Target, antitoxin HipB from Pseudomonadota: MSTIVRIPFQIGAAIRRQRKLKGLTQAQLGQKTGLRQATISQLEKGEGGAQLKTLTDVLSALNLELVIQERTTSPVSFEDIF

Starting design, a 77-residue minibinder: QIRRRVRLYRADANGNFDTSAPTTAVVEFDDDPYYGYARAEKTGEELTYRLDEDRDLIVLYDQNGNPVAGFDPSQLQ

A model of the two together, with the target as the first chain:
């Protein structure tokens, strides 16, 4: 199942989910990308204003890619969810 | 996943939370108490959550990235 991500911390949470699915620690993902563990941690929290190159390197290491598509509107209220 | 009955505050259009009339819902969360994915049991809707330290609330966000609900962090321990 795919999840649309629209803000930085959602992007970070998706990266963390995929890293854990592959059985990698943040340090191991850092090793695969040449990044410090702290950089991976900040990225997974949506912090630090990561550069696009950093994001794409991490996605590539996880066998992920960006797709650019037109945004669809989905009316969502508290009552529609809970 | 951690399944919890949580007392949720509704987010308004400005991102503020109405604490006067909480609604109880069952939500499944990731194991991290600070951020991750969640799923509303009633609808199966997937959400993201993050601790907002300034408000001392965990905020739930819909798929559009908008806050939809908040709850006291103690409920996710």
């Amino acid at each position: 199942m795919s999840t649309i991500v629209r803000i930085p911390f959602q992007i970070g949470a998706a990266i963390r989910r995929q890293r854990k699915l592959k059985g990698l620690t943040q340090a191991q993902l850092g090793q695969k990308t040449g990044l410090r563990q702290a950089t991976i941690s900040q990225l997974e929290k949506g912090e630090g204003g990561a550069q696009l190159k950093t994001l794409t390197d991490v996605l590539s290491a996880l066998n992920l890619e960006l797709v650019i598509q037109e945004r669809t509107t989905s009316p969502v209220s508290f009552e529609d969810i809970f | 996943q951690i399944r919890r009955r949580v007392r949720l505050y509704r987010a308004d259009a400005n991102g503020n939370f109405d604490t006067s009339a909480p609604t109880t819902a069952v939500v499944e969360f990731d194991d991290d108490p600070y951020y991750g994915y969640a799923r509303a049991e009633k609808t199966g809707e997937e959400l993201t959550y993050r601790l907002d330290e300034d408000r001392d609330l965990i905020v739930l966000y819909d798929q559009n990235g908008n806050p939809v609900a908040g709850f006291d962090p103690s409920q996710l321990q």

The site had two main parts. The binder's strands cradled the target's C-terminal Phe78, Ile81 and Phe82, and also lay against a helical face bearing target Phe9, Gln10, Ala13, Ala14, Arg16 and Arg17. All structures and changes in binding were computed, and none was checked by measurement. Each round was compared with the reference, the best design up to that point.

Round 1 changed binder Lys42 to Ile, in a loop where the lysine touched target Phe82 and hydrogen-bonded to its backbone. The model expected binding to hold about steady, and the starting design stayed the reference. Isoleucine still leaned on Phe82 without the hydrogen bond, suggesting that the bond contributed little.

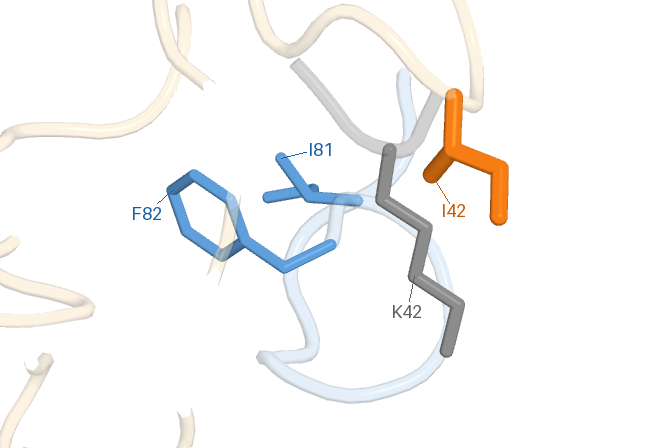
Lys42 to Ile near target Ile81 and Phe82, with the old side chain gray, the new one orange and target residues blue. In every panel, a dashed line is a polar contact in that particular model; the discussion ignores those that don't recur across predictions.

Round 2 changed binder Tyr61 to Phe, on a strand where the tyrosine rested against target Phe9. The predicted grip was about as tight as the reference's, and the substitution was not kept. Phe61 had no lasting target contact, but binder Tyr35 now reached Phe9, which may have compensated.

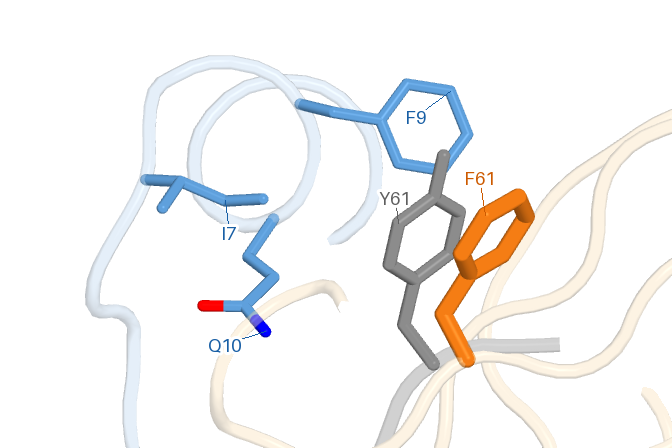
Tyr61 to Phe near target Ile7, Phe9 and Gln10.

Round 3 combined binder Glu46 to Asp with Asn64 to Gly. The strand glutamate had formed a salt bridge with target Arg17, and the loop asparagine had hydrogen-bonded to target Arg6 and the Ser74 backbone. The pair decreased predicted affinity and was dropped. The model could not place this binder reliably. Shortening the acid or removing the amide could each have been responsible.

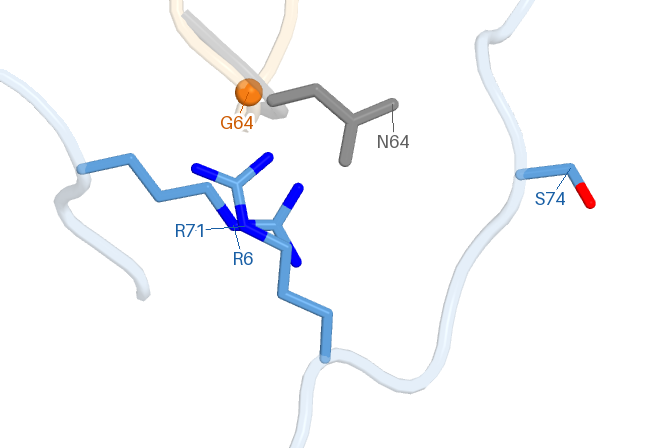
Asn64 to Gly near target Arg6, Arg71 and Ser74.

Round 4 changed binder Glu46, the partner of target Arg17, to Ala. The binder was predicted to hold on more loosely than the reference, which stood. Again no dependable binding arrangement emerged. Alanine cannot form the salt bridge, so the position probably needed an acid, perhaps one with glutamate's reach.

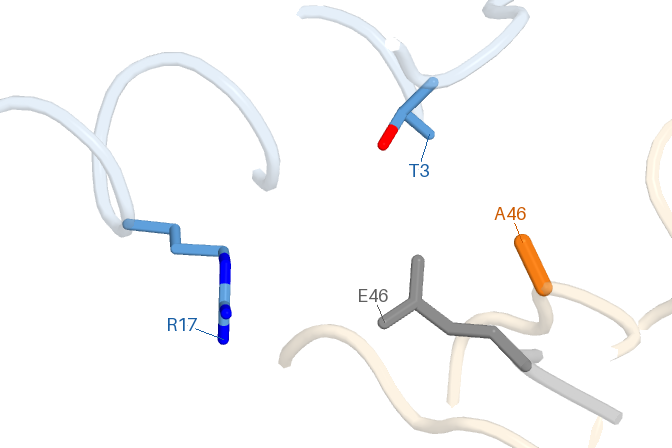
Glu46 to Ala near target Thr3 and Arg17.

Round 5 changed binder Leu60 to Phe, on a strand where the leucine only grazed target Phe82. The model expected binding to fall, so leucine stayed. The new ring did meet Phe82, and binder Asp31 paired with target Lys20, but hydrogen bonds from binder Tyr35 to target Arg16 and binder Thr48 to target Gln10 were lost. The extra bulk may have shifted the binder on the helical face.

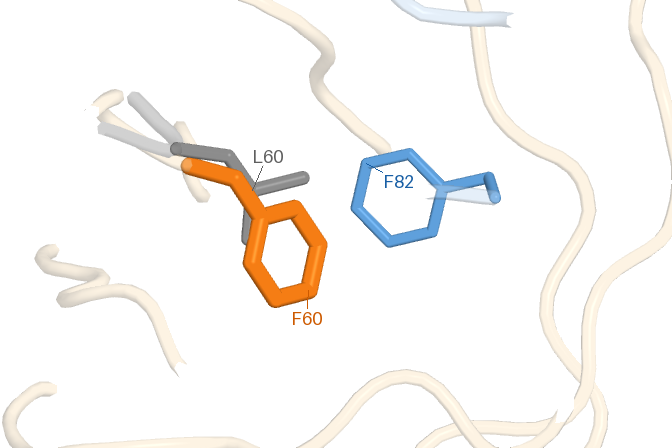
Leu60 to Phe near target Phe82.

Round 6 combined binder Tyr35 to His with Arg55 to Asp. The strand tyrosine had touched target Ala13, Arg16, Glu44 and Lys45, hydrogen-bonding to Arg16 and the Glu44 backbone; the loop arginine had no regular target partner. The predicted grip was looser than the reference's, and neither was kept. The resulting complex was too uncertain to interpret. Losing tyrosine was the likelier cause, though the charge reversal could have contributed.

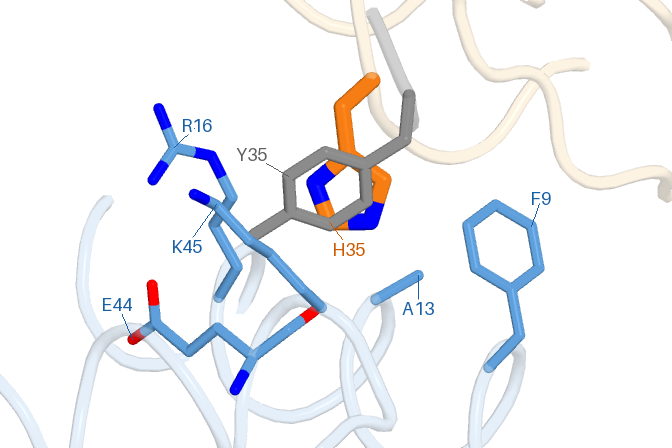
Tyr35 to His near target Phe9, Ala13, Arg16, Glu44 and Lys45.

Round 7 changed binder Glu45 to Val, on a strand where the glutamate lay against target Ile81. This increased predicted affinity, and the variant became the reference. Valine touched target Pro75 as well as Ile81, while binder Tyr35 and Tyr37 rearranged their contacts. A nonpolar, strand-favoring side chain probably suited these hydrophobic neighbors better than a charge.

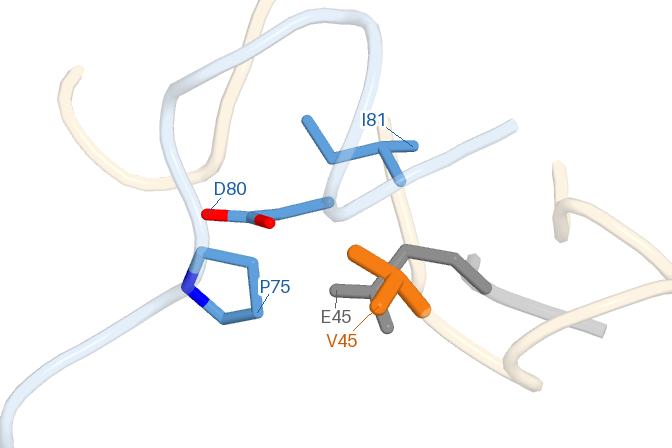
Glu45 to Val near target Pro75, Asp80 and Ile81.

Round 8 changed binder Tyr37 to Phe. This strand residue had covered target Thr3, Gln10, Ala13, Ala14 and Arg17, hydrogen-bonding to the backbone of Ile4 and Gln10. The binder was predicted to hold on more tightly, and Phe37 joined the reference. The ring still covered Thr3, Ala13, Ala14 and Arg17, without those hydrogen bonds. Burying a hydroxyl beside the alanines may have cost more than its bonds repaid.

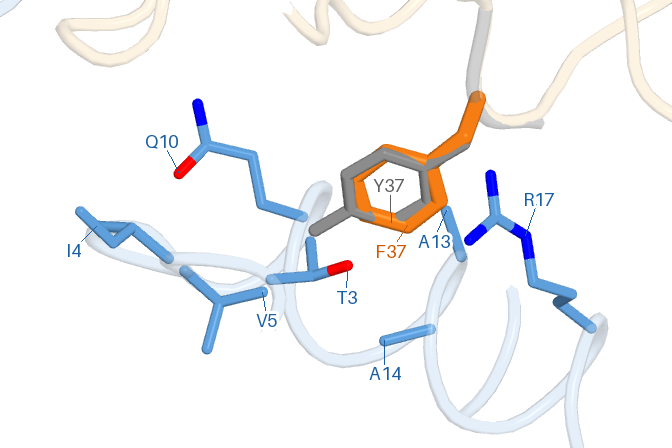
Tyr37 to Phe near target Thr3, Gln10, Ala13, Ala14 and Arg17.

Round 9 combined binder Phe37 to Tyr with Ala40 to Thr. The phenylalanine had spanned target Thr3 and the helical face, and the strand alanine had nestled against target Ile81 and Phe82. The model expected binding to fall, and the reference stood. Tyr37 lost Thr3. Thr40 added a hydrogen bond to the Ile81 backbone, but binder Val27 lost Phe82. The returning hydroxyl, crowding by threonine, or both could explain the decline.

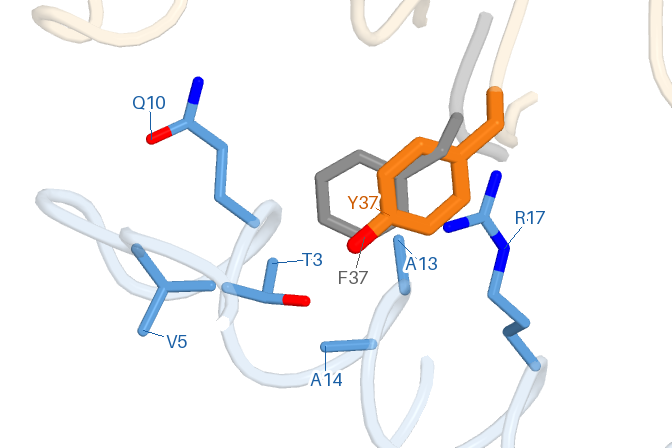
Phe37 to Tyr near target Thr3, Ala13, Ala14 and Arg17.

Round 10 combined binder Leu47 to Val with Gln63 to Ile. The strand leucine had touched target Ile81 and Phe82; the loop glutamine had touched target Ser74 and made a backbone hydrogen bond to target Gln10. The predicted grip was tighter than the reference's, and both were carried forward. Val47 kept leucine's partners, while Ile63 kept glutamine's and added target Ile4 and Arg6. That extra nonpolar contact was a plausible reason, although neither substitution was tried alone.

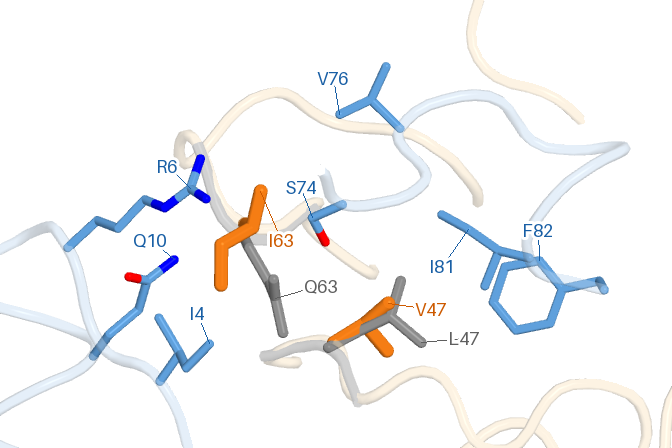
Gln63 to Ile and Leu47 to Val near target Ile4, Arg6, Ser74, Ile81 and Phe82.

Round 11 changed binder Arg10 to Glu, on the first strand, where the arginine flanked target Phe78 and formed a salt bridge with target Glu79. This decreased predicted affinity, so arginine stayed. Glu10 still touched Phe78, but the salt bridge was gone, and the like charges probably repelled.

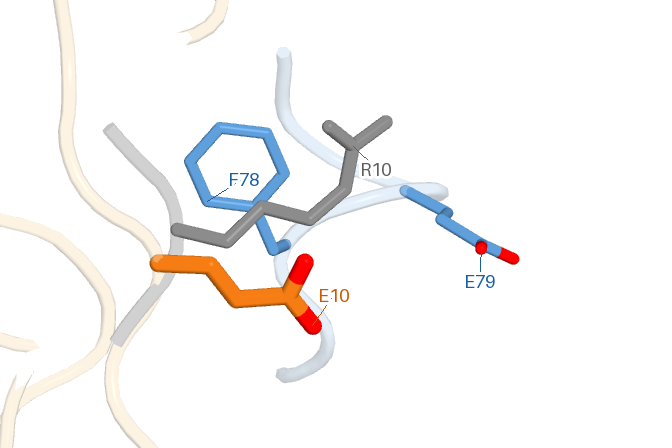
Arg10 to Glu near target Phe78 and Glu79.

Round 12 changed binder Ile63, which lay against target Ile4, Arg6 and Ser74, to Glu. The binder was predicted to hold on more loosely, and the reference stood. Glutamate gained a salt bridge with Arg6 and a hydrogen bond to Ser74, but lost Ile4. Nonpolar contact seemed worth more here than polar bonds, which must compete with water.

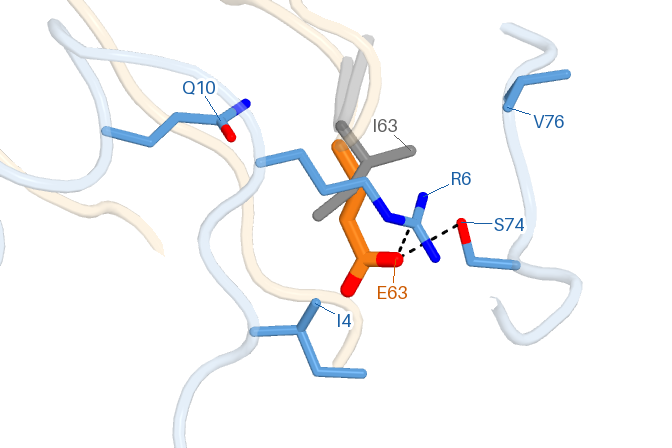
Ile63 to Glu near target Ile4, Arg6, Gln10 and Ser74.

Round 13 combined binder Phe37 to Tyr with Ile63 to Gln. Besides their other contacts, the outgoing residues had reached target Thr3 and Ile4, respectively. The model expected binding to fall sharply, and both were rejected. Tyr37 lost Thr3 and Gln10, and Gln63 only brushed Ile4, Arg6 and Gln10. Together, the more polar side chains probably loosened the hold on the target's N-terminal segment, though their shares could not be separated.

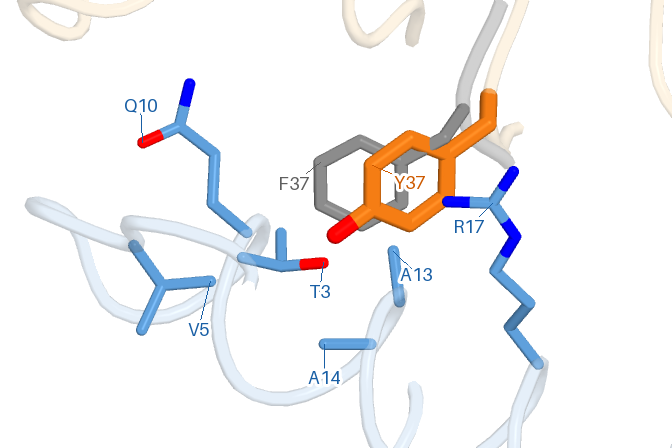
Phe37 to Tyr near target Thr3, Gln10, Ala13, Ala14 and Arg17.

Round 14 changed binder Ala69 to Trp, on a strand where the alanine touched target Phe78. The predicted grip was far looser than the reference's, so alanine stayed. Tryptophan contacted Phe78, Glu79 and Phe82, but binder Leu8, Arg10 and Thr23 all lost Phe78. The large ring apparently pushed Phe78 out of its pocket.

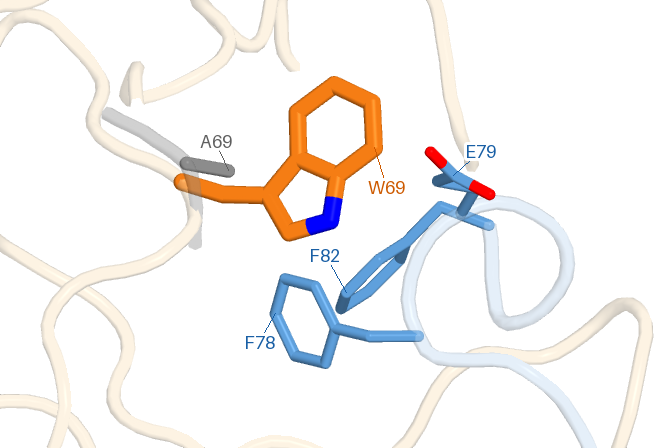
Ala69 to Trp near target Phe78, Glu79 and Phe82.

Round 15 combined binder Tyr35 to Gln with Asn64 to Gln. The tyrosine had touched target Phe9, Ala13, Arg16, Glu44 and Lys45, and the asparagine had hydrogen-bonded to target Arg6. The pair decreased predicted affinity and was dropped. Gln35 retained only Arg16 and the hydrogen bond to the Glu44 backbone, while Gln64 traded Arg6 for target Val76. Either loss could have mattered.

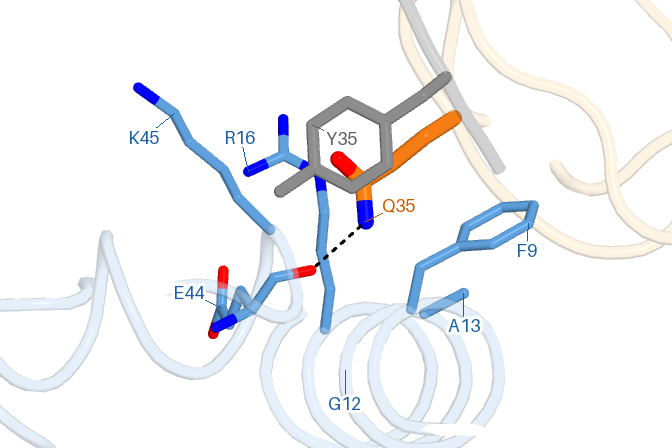
Tyr35 to Gln near target Phe9, Ala13, Arg16, Glu44 and Lys45.

Round 16 changed binder Tyr35 to His by itself, replacing the ring that spanned target Phe9, Ala13, Arg16, Glu44 and Lys45. The binder was predicted to hold on more loosely, so tyrosine stayed. Histidine kept Phe9, Lys45 and the backbone bond to Glu44, but lost Ala13 and Arg16. As glutamine had also preserved that bond, tyrosine's advantage probably lay in its broad aromatic surface.

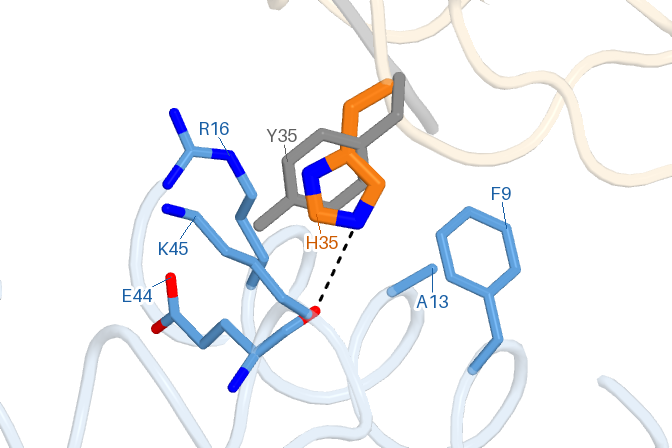
Tyr35 to His near target Phe9, Ala13, Arg16, Glu44 and Lys45.

Round 17 combined binder Asp30 to Gln with Tyr34 to Glu, both in one loop. The aspartate had formed a salt bridge with target Arg17, while the tyrosine had no persistent target contact. The model expected binding to rise, and the variant became the reference. Gln30 lay against Arg17, which binder Glu46 still paired with, and Glu34 formed a salt bridge with target Arg16. Moving the acid may have matched this basic patch better, but neither substitution was isolated.

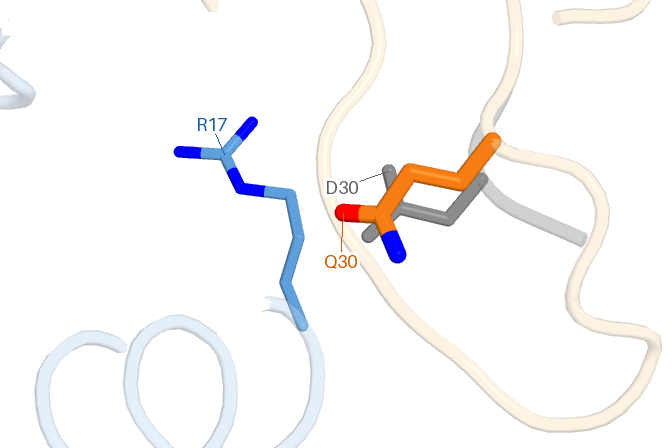
Asp30 to Gln near target Arg17.

The round 17 design was the best overall, with a confidently modelled interface and far stronger predicted binding than the start. It carried Asp30 to Gln, Tyr34 to Glu, Tyr37 to Phe, Glu45 to Val, Leu47 to Val and Gln63 to Ile.

Final design: QIRRRVRLYRADANGNFDTSAPTTAVVEFQDDPEYGFARAEKTGVEVTYRLDEDRDLIVLYDINGNPVAGFDPSQLQ

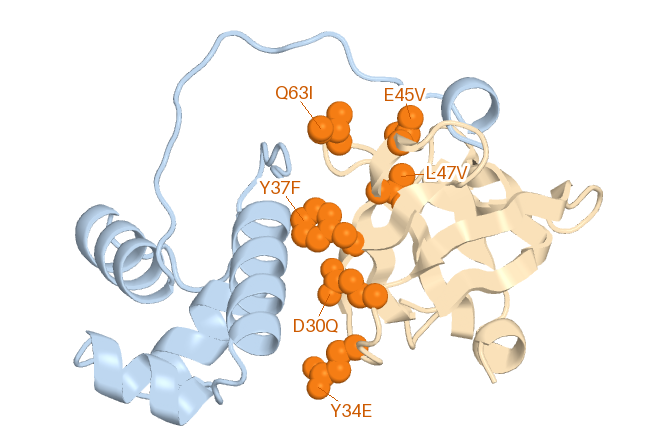
The whole final complex, with the target pale blue, the binder pale orange and side chains that differ from the start as orange spheres.

For this target, the predictions favored a snug, largely nonpolar cradle for Phe78, Ile81 and Phe82, built from binder Leu8, Ala25, Val27, Ala40, Val45, Val47, Leu60, Val68 and Ala69. On the helical face they favored tyrosine at binder position 35 and phenylalanine at 37, with isoleucine at 63 reaching target Ile4. They also favored complementary charges around these patches: binder Glu46 against target Arg17, binder Asp32 and Glu34 near target Arg16 and Lys20, and binder Arg10 against target Glu79. Binder positions 42 and 61 tolerated the nonpolar replacements tried. The predictions disfavored bulky rings at binder positions 60 and especially 69, smaller side chains at 35 and 46, an acid at 10, and giving up nonpolar contact for polar bonds at 63.